Biochemist: The target is the PTS transporter subunit EIIB from Cellulomonas.

Its sequence is: MTDDRQLAETVLALVGGPENVSDVTACWSRLRLVLRDDTLHDDPALTALDEVAMVLTQGGQFQVVLGARAIPVSKQVRALLT

The starting minibinder is: SMSLAEQAIRILREMLQFPIPQDNRELLQRAIRYVRSLARKVGRDPNDETANRNIEKVYDFAKAAKVEAEAAAAQ

Modelled complex:
């Protein structure tokens, strides 16, 4: 089972790296990522992860549905951005 | 018997009957469309392991999200 830091690192690699992420929040079982270049997310690779139920773009955000792990993973993502 | 995709869609539709924030409503609507697209892939190839696994993941999300929504409404 992948810990929250490892999952955050994997998600960041699949959305173009931490330099491509200008903001992260978590809401209702999902990460919400503001991407600088929104062409860099690898949706097939993201949905291949057991922890990811689906991905979508809405409201100017790329969103990764993680279920109950969304909040702790978002904290790890934010730590990796700084 | 109801397929896993049909069960997931039923749960997602039940959640849409509650007054929920618009961006969460949009998430549920997108999930329904996504499951339908996966169900079409499984209809063409029942052994499509990727599509079947992804249906299971959305089903698990829908069940967990509904339990959470019901708990919040009971407060």
């Amino acid at each position: 089972m992948t810990d929250d830091r490892q999952l955050a690192e994997t998600v960041l690699a699949l959305v173009g790296g931490p330099e491509n992420v200008s903001d992260v929040t978590a809401c209702w079982s999902r990460l919400r990522l503001v991407l600088r270049d929104d062409t860099l997310h690898d949706d097939p690779a993201l949905t291949a992860l057991d922890e990811v139920a689906m991905v979508l773009t809405q409201g100017g955000q790329f969103q990764v549905v993680l279920g109950a792990r969304a909040i702790p993973v978002s904290k790890q993502v934010r730590a990796l951005l700084t | 018997s109801m397929s896993l995709a049909e069960q997931a869609i039923r749960i997602l539709r039940e959640m849409l009957q509650f007054p929920i924030p618009q961006d969460n409503r949009e998430l549920l609507q997108r999930a329904i469309r996504y499951v339908r697209s996966l169900a079409r892939k499984v209809g063409r190839d029942p052994n499509d392991e990727t599509a079947n696994r992804n249906i299971e993941k959305v089903y698990d999300f829908a069940k967990a999200a509904k339990v959470e929504a019901e708990a919040a409404a009971a407060q």

Structural biologist: Every structure and effect discussed here comes from a computed assessment of the interface, not from measurement.

Biochemist: What does Leu28Glu do in the binder's second helix?

Structural biologist: Leu28 rests against Trp28, on a target loop. With glutamate there, predicted binding is greatly reduced, and the starting design remains the template. The variant cannot be placed reliably on the target, probably because a charged group is a poor substitute for leucine against an indole ring.

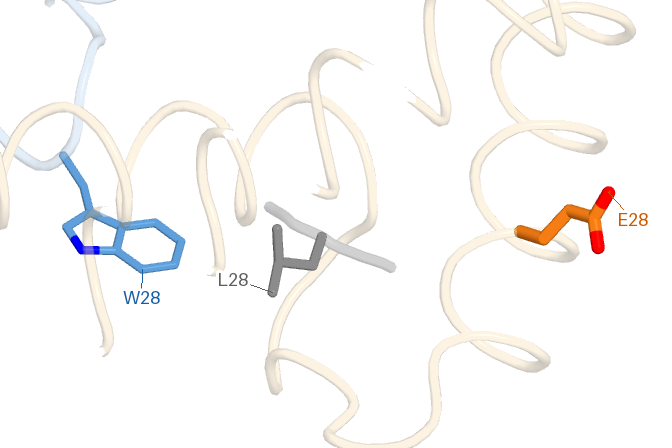
Leu28Glu overlaid on the template's pose near target Trp28, with the old side chain gray, the new one orange and the target blue. Here and below, any dashes link polar atoms that lie close in one sampled model; the text follows the consensus of the predictions, so the two can differ.

Biochemist: And Glu56Arg, in the third helix?

Structural biologist: Glu56 has no consistent contact with the target. The variant ranks better and becomes the template. Arginine finds no consistent partner either, although binder Ala65 now meets target Trp28. The charge reversal may act indirectly, but the contacts do not explain the gain.

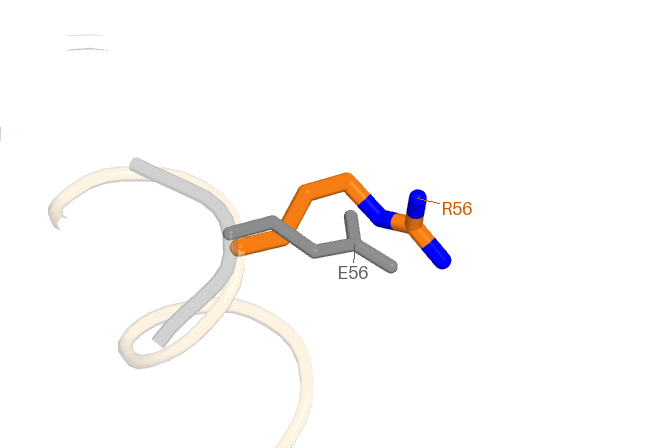
Glu56Arg, with no target residue near enough to draw.

Biochemist: What about Ala31Gln in helix 2?

Structural biologist: Ala31 sits against Met54, on a target strand. This variant ranks far worse, so alanine stays. Glutamine still touches Met54, but binder Leu27 loses that methionine and binder Ala65 loses target Trp28. A longer, polar side chain may disturb a close nonpolar fit.

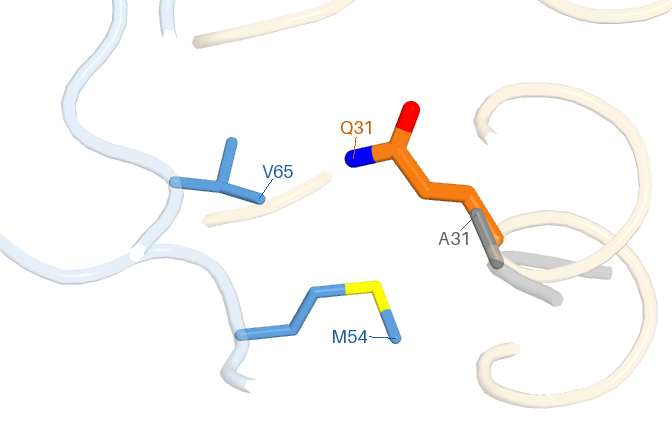
Ala31Gln beside target Met54 and Val65.

Biochemist: How does Arg30Ser fare, one position earlier?

Structural biologist: The binder's Arg30 lies against target Leu56 and hydrogen-bonds to the backbone of target Thr57. Serine improves predicted binding and joins Arg56 in the template. It only grazes target Met54 and Leu56, so new contacts do not account for the result. Perhaps holding a long, flexible arginine there costs more than its interactions return.

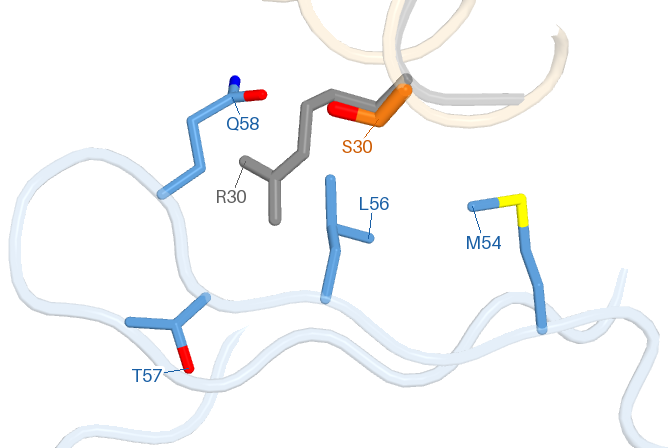
Arg30Ser with target Met54, Leu56, Thr57 and Gln58.

Biochemist: What happens with Lys57Tyr in helix 3?

Structural biologist: Lys57 hydrogen-bonds to the backbone of target Thr47, Leu49 and Val52, and leans on Asp50 and Val52. Tyrosine ranks far worse and is not kept. No dependable binding arrangement emerges. Lysine's ammonium group can serve several backbone carbonyls where the target's helix runs into a loop, which a bulky, neutral phenol presumably cannot.

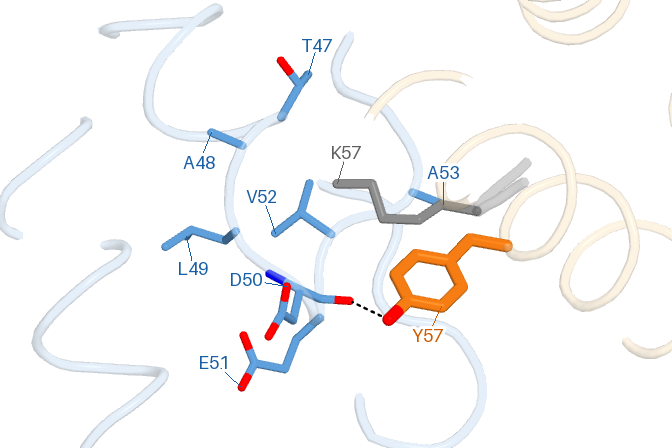
Lys57Tyr beside the target stretch from Thr47 to Ala53.

Biochemist: Suppose helix 2 takes Asp23Ser and Asn24Asp together?

Structural biologist: Asp23 forms salt bridges with target Arg30 and Arg32, and its backbone bonds to target Gln58. Asn24 touches target Trp28 and hydrogen-bonds to target Arg30. Predicted binding is about unchanged, so the template stands. Ser23 hydrogen-bonds to all three of aspartate's partners, while Asp24 takes up a salt bridge with Arg30. Binder Leu27 and Leu28 lose target Trp28, and binder Phe61 gains target Gly67. These exchanges may roughly cancel.

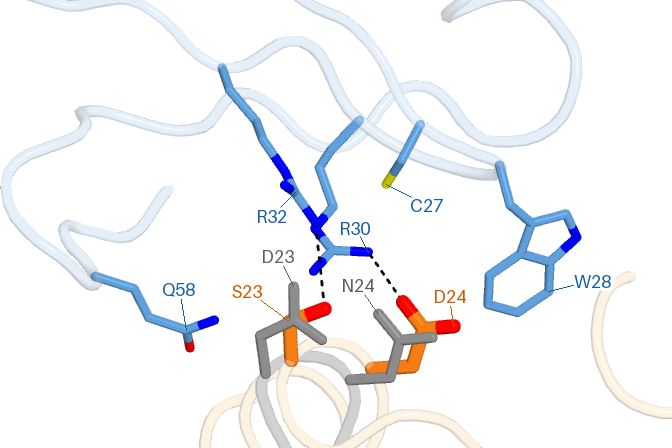
Asp23Ser and Asn24Asp with target Trp28, Arg30, Arg32 and Gln58.

Biochemist: And Asp23Ser alone?

Structural biologist: That removes the aspartate paired with both target arginines, yet the variant ranks about the same and is not adopted. Ser23 hydrogen-bonds to target Arg32 and, through its backbone, to target Arg30. Neutral polar contacts appear sufficient here.

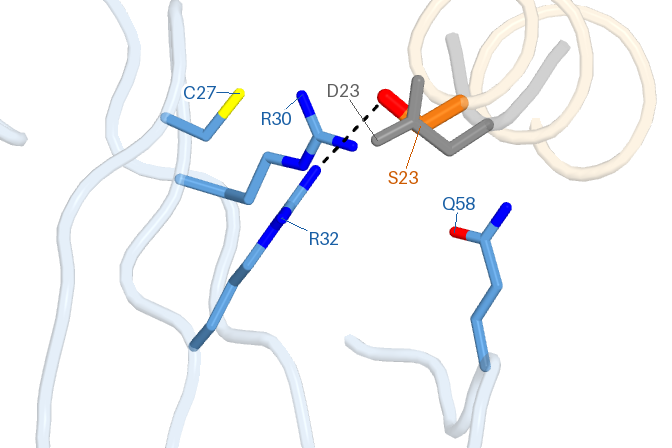
Asp23Ser near target Arg30, Arg32 and Gln58.

Biochemist: What of Asn24Asp alone?

Structural biologist: Replacing the asparagine that meets target Trp28 and Arg30 leaves predicted binding essentially level, and the template keeps Asn24. Asp24 forms a salt bridge with Arg30 as binder Asp23 loses its own, so the charge pairing may simply move. At target Trp28, binder Met15 and Leu27 drop away and Phe61 comes in, also reaching target Gly67.

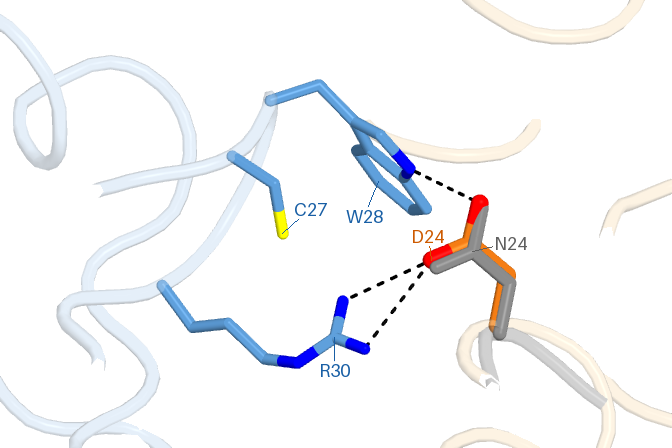
Asn24Asp near target Cys27, Trp28 and Arg30.

Biochemist: How about Asn24Gly with Lys57Arg?

Structural biologist: Asn24 contacts target Trp28 and Arg30, while Lys57 holds the target backbone at Thr47, Leu49 and Val52. The pair ranks worse and is set aside. Gly24 only brushes Trp28. Arg57 bonds to the backbone of target Thr47, Ala48 and Leu49 and forms a salt bridge with Asp50, while several contacts shift elsewhere. Glycine may loosen helix 2, or arginine may fit the loop less well; the two effects cannot be separated.

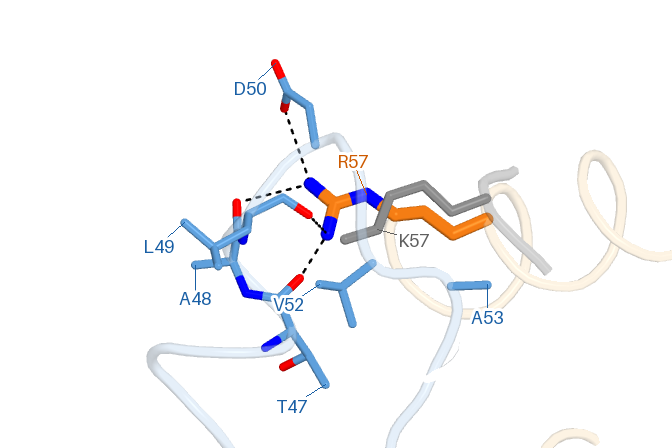
Lys57Arg with target Thr47, Ala48, Leu49, Asp50 and Val52.

Biochemist: What do Leu27Phe and Ala31Phe do in helix 2?

Structural biologist: Leu27 nestles among target Trp28, Arg30, Met54 and Leu56, and Ala31 touches Met54. Predicted binding falls sharply, so neither is retained. Both rings find contacts, Phe27 extending to target Val65 and Phe31 meeting Met54. However, binder Lys57 no longer leans on target Asp50 and Val52, and binder Ala65 leaves Trp28. The combined bulk may push helix 3 out of position.

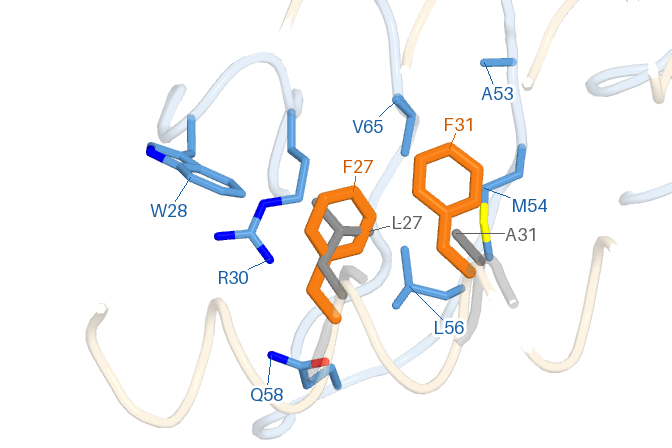
Leu27Phe and Ala31Phe among target Trp28, Arg30, Met54, Leu56 and Val65.

Biochemist: How does Leu28Glu behave now that the template has Arg56 and Ser30?

Structural biologist: Leu28 still lies against target Trp28 in this template. Glutamate again ranks far worse, and leucine stays. As before, there is no trustworthy placement, suggesting that the two adopted changes cannot make up for losing this nonpolar contact.

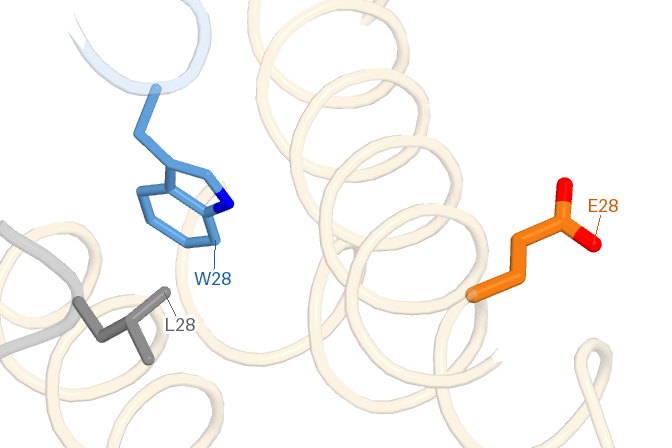
Leu28Glu overlaid on the template's pose beside target Trp28.

Biochemist: And Leu27Lys combined with Lys57Phe?

Structural biologist: Leu27 spans target Trp28, Arg30, Met54 and Leu56, and Lys57 bonds to the target backbone around Leu49. Predicted binding is greatly reduced, leaving the template as it is. The complex is too uncertain to assign contacts. Lys27 would bring positive charge near target Arg30, and phenylalanine's ring cannot supply lysine's hydrogen bonds, so either could be responsible.

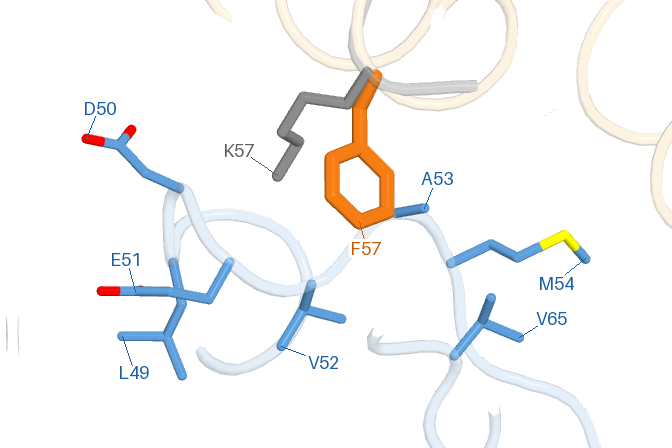
Lys57Phe overlaid on the template's pose, with target Leu49 through Met54 and Val65.

Biochemist: What does Lys57Glu give?

Structural biologist: It replaces the lysine bonded to target Thr47, Leu49 and Val52. The variant ranks far worse and is dropped. Its position on the target is unresolved. A carboxylate cannot donate hydrogen bonds to backbone carbonyls, and nearby target Asp50 probably repels it.

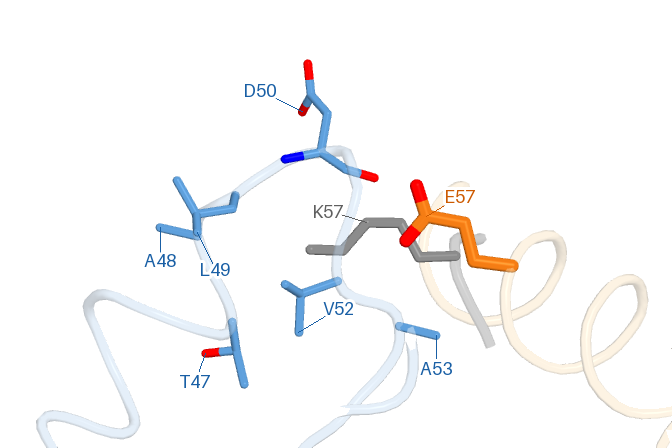
Lys57Glu near target Thr47, Leu49, Asp50 and Val52.

Biochemist: And Leu27Val?

Structural biologist: Leucine here reaches target Trp28, Arg30, Met54 and Leu56. With valine, predicted binding is about unchanged, and Leu27 stays. Valine keeps the first two partners only. A few other contacts lapse, while binder Phe61 picks up target Trp28 and Gly67. A smaller aliphatic side chain seems to be enough.

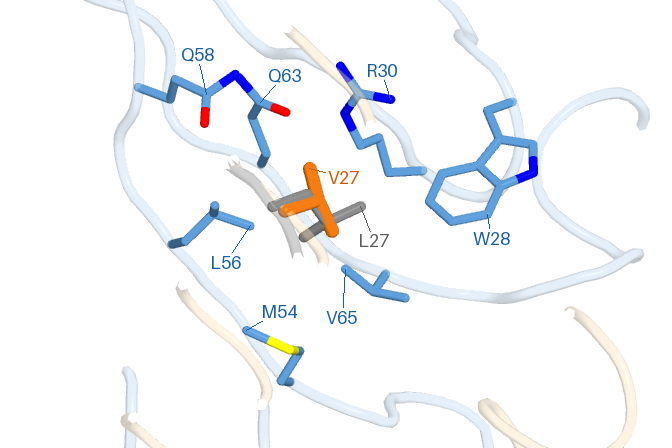
Leu27Val among target Trp28, Arg30, Met54 and Leu56.

Biochemist: What about Leu28Met together with Lys57Glu?

Structural biologist: Leu28 touches target Trp28, and Lys57 makes its three bonds to the target backbone. This pair ranks far worse and is not carried forward. Met28 keeps the tryptophan contact, which binder Ile20 and Ala69 gain and Leu27 loses. Glu57 merely touches target Ala53, with the hydrogen bonds gone. Lys57Glu alone causes a large drop, so it probably suffices here, and methionine's own effect is unknown.

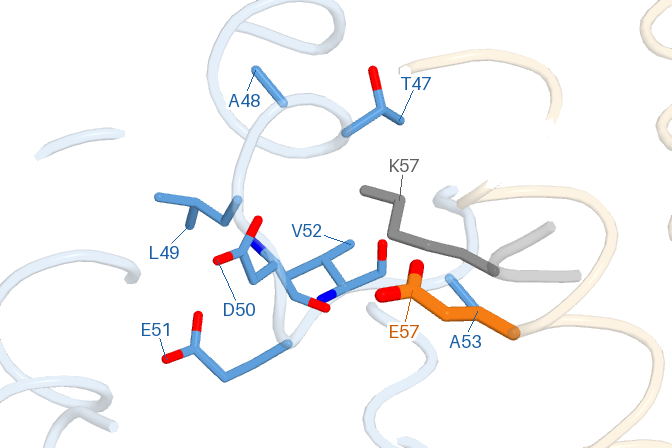
Lys57Glu in the double variant, beside target Thr47 through Ala53.

Biochemist: How does Phe61Tyr do in helix 3?

Structural biologist: Phe61 rests on target Ser29 and Val65. Tyrosine ranks about level with it, so the template is unaltered. Tyr61 adds a hydrogen bond to Ser29 and contacts with target Ala53 and Gly67. Meanwhile, binder Lys57 stops leaning on target Val52 and binder Ala65 leaves target Trp28, which may offset the additions.

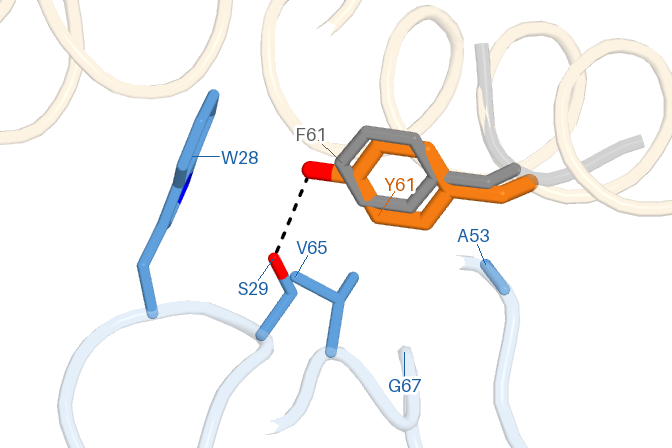
Phe61Tyr with target Ser29, Ala53, Val65 and Gly67.

Biochemist: And Phe61Trp with Ala69Val, further along that helix?

Structural biologist: Phe61 contacts target Ser29 and Val65, whereas Ala69 has no regular partner. Predicted binding is improved, and both changes enter the template. Trp61 hydrogen-bonds to target Ser29 and lies against Ser29, Ala53 and Val65. Val69 reaches target Trp28, to which binder Glu68 now hydrogen-bonds. Fuller coverage of this target loop is a plausible reason, but neither change appears alone, so neither can take the credit.

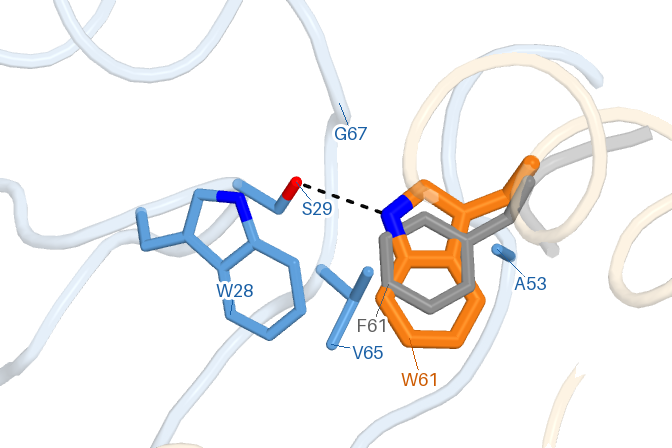
Phe61Trp with target Trp28, Ser29, Ala53, Val65 and Gly67.

Biochemist: What does Pro21Ala do?

Structural biologist: Pro21, in the binder loop before helix 2, makes no lasting contact with the target. The variant ranks about the same, and proline stays. Alanine has no regular partner either, and the loop apparently tolerates both.

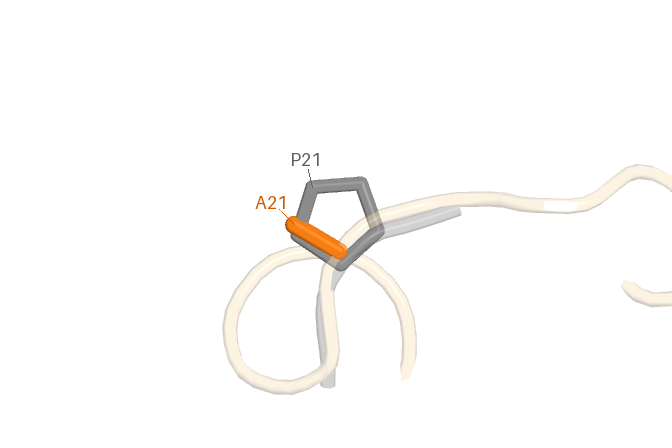
Pro21Ala, with no target residue near enough to draw.

Biochemist: Which design ranks best overall?

Structural biologist: The one carrying Arg30Ser, Glu56Arg, Phe61Trp and Ala69Val. It ranks far better than the start, and its interface is predicted with confidence.

Its sequence is: SMSLAEQAIRILREMLQFPIPQDNRELLQSAIRYVRSLARKVGRDPNDETANRNIRKVYDWAKAAKVEVEAAAAQ

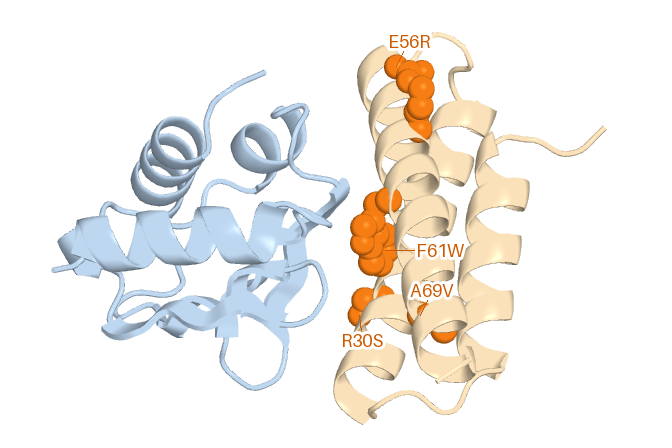
The final complex, with the target pale blue, the binder pale orange and side chains that differ from the start as orange spheres.

Biochemist: So what does this target want from a binder?

Structural biologist: The predictions favor lysine at binder position 57, donating hydrogen bonds to the target backbone at Thr47, Leu49 and Val52, with binder Arg53 pairing with target Asp50 alongside. They also favor a largely nonpolar surround for target Trp28. Binder Leu28 supplies part of it, joined by Met15, Leu27, Ala65 and Val69.

Against the target's strands, the preference is for modest side chains: alanine at binder position 31, and leucine or valine at 27. Serine ranks above arginine at 30, and arginine above glutamate at 56, for reasons the contacts leave open. Position 61 accommodates an aromatic ring over target Ser29 and Val65, with tryptophan plus Val69 ranking best. Positions 23 and 24 accept either neutral polar or acidic partners for the target's arginines.

The predictions argue against glutamate at binder position 28, glutamate or tyrosine at 57, glutamine at 31, and paired phenylalanines at 27 and 31. They also disfavor Gly24 with Arg57, and Lys27 with Phe57, though only those combinations can be judged.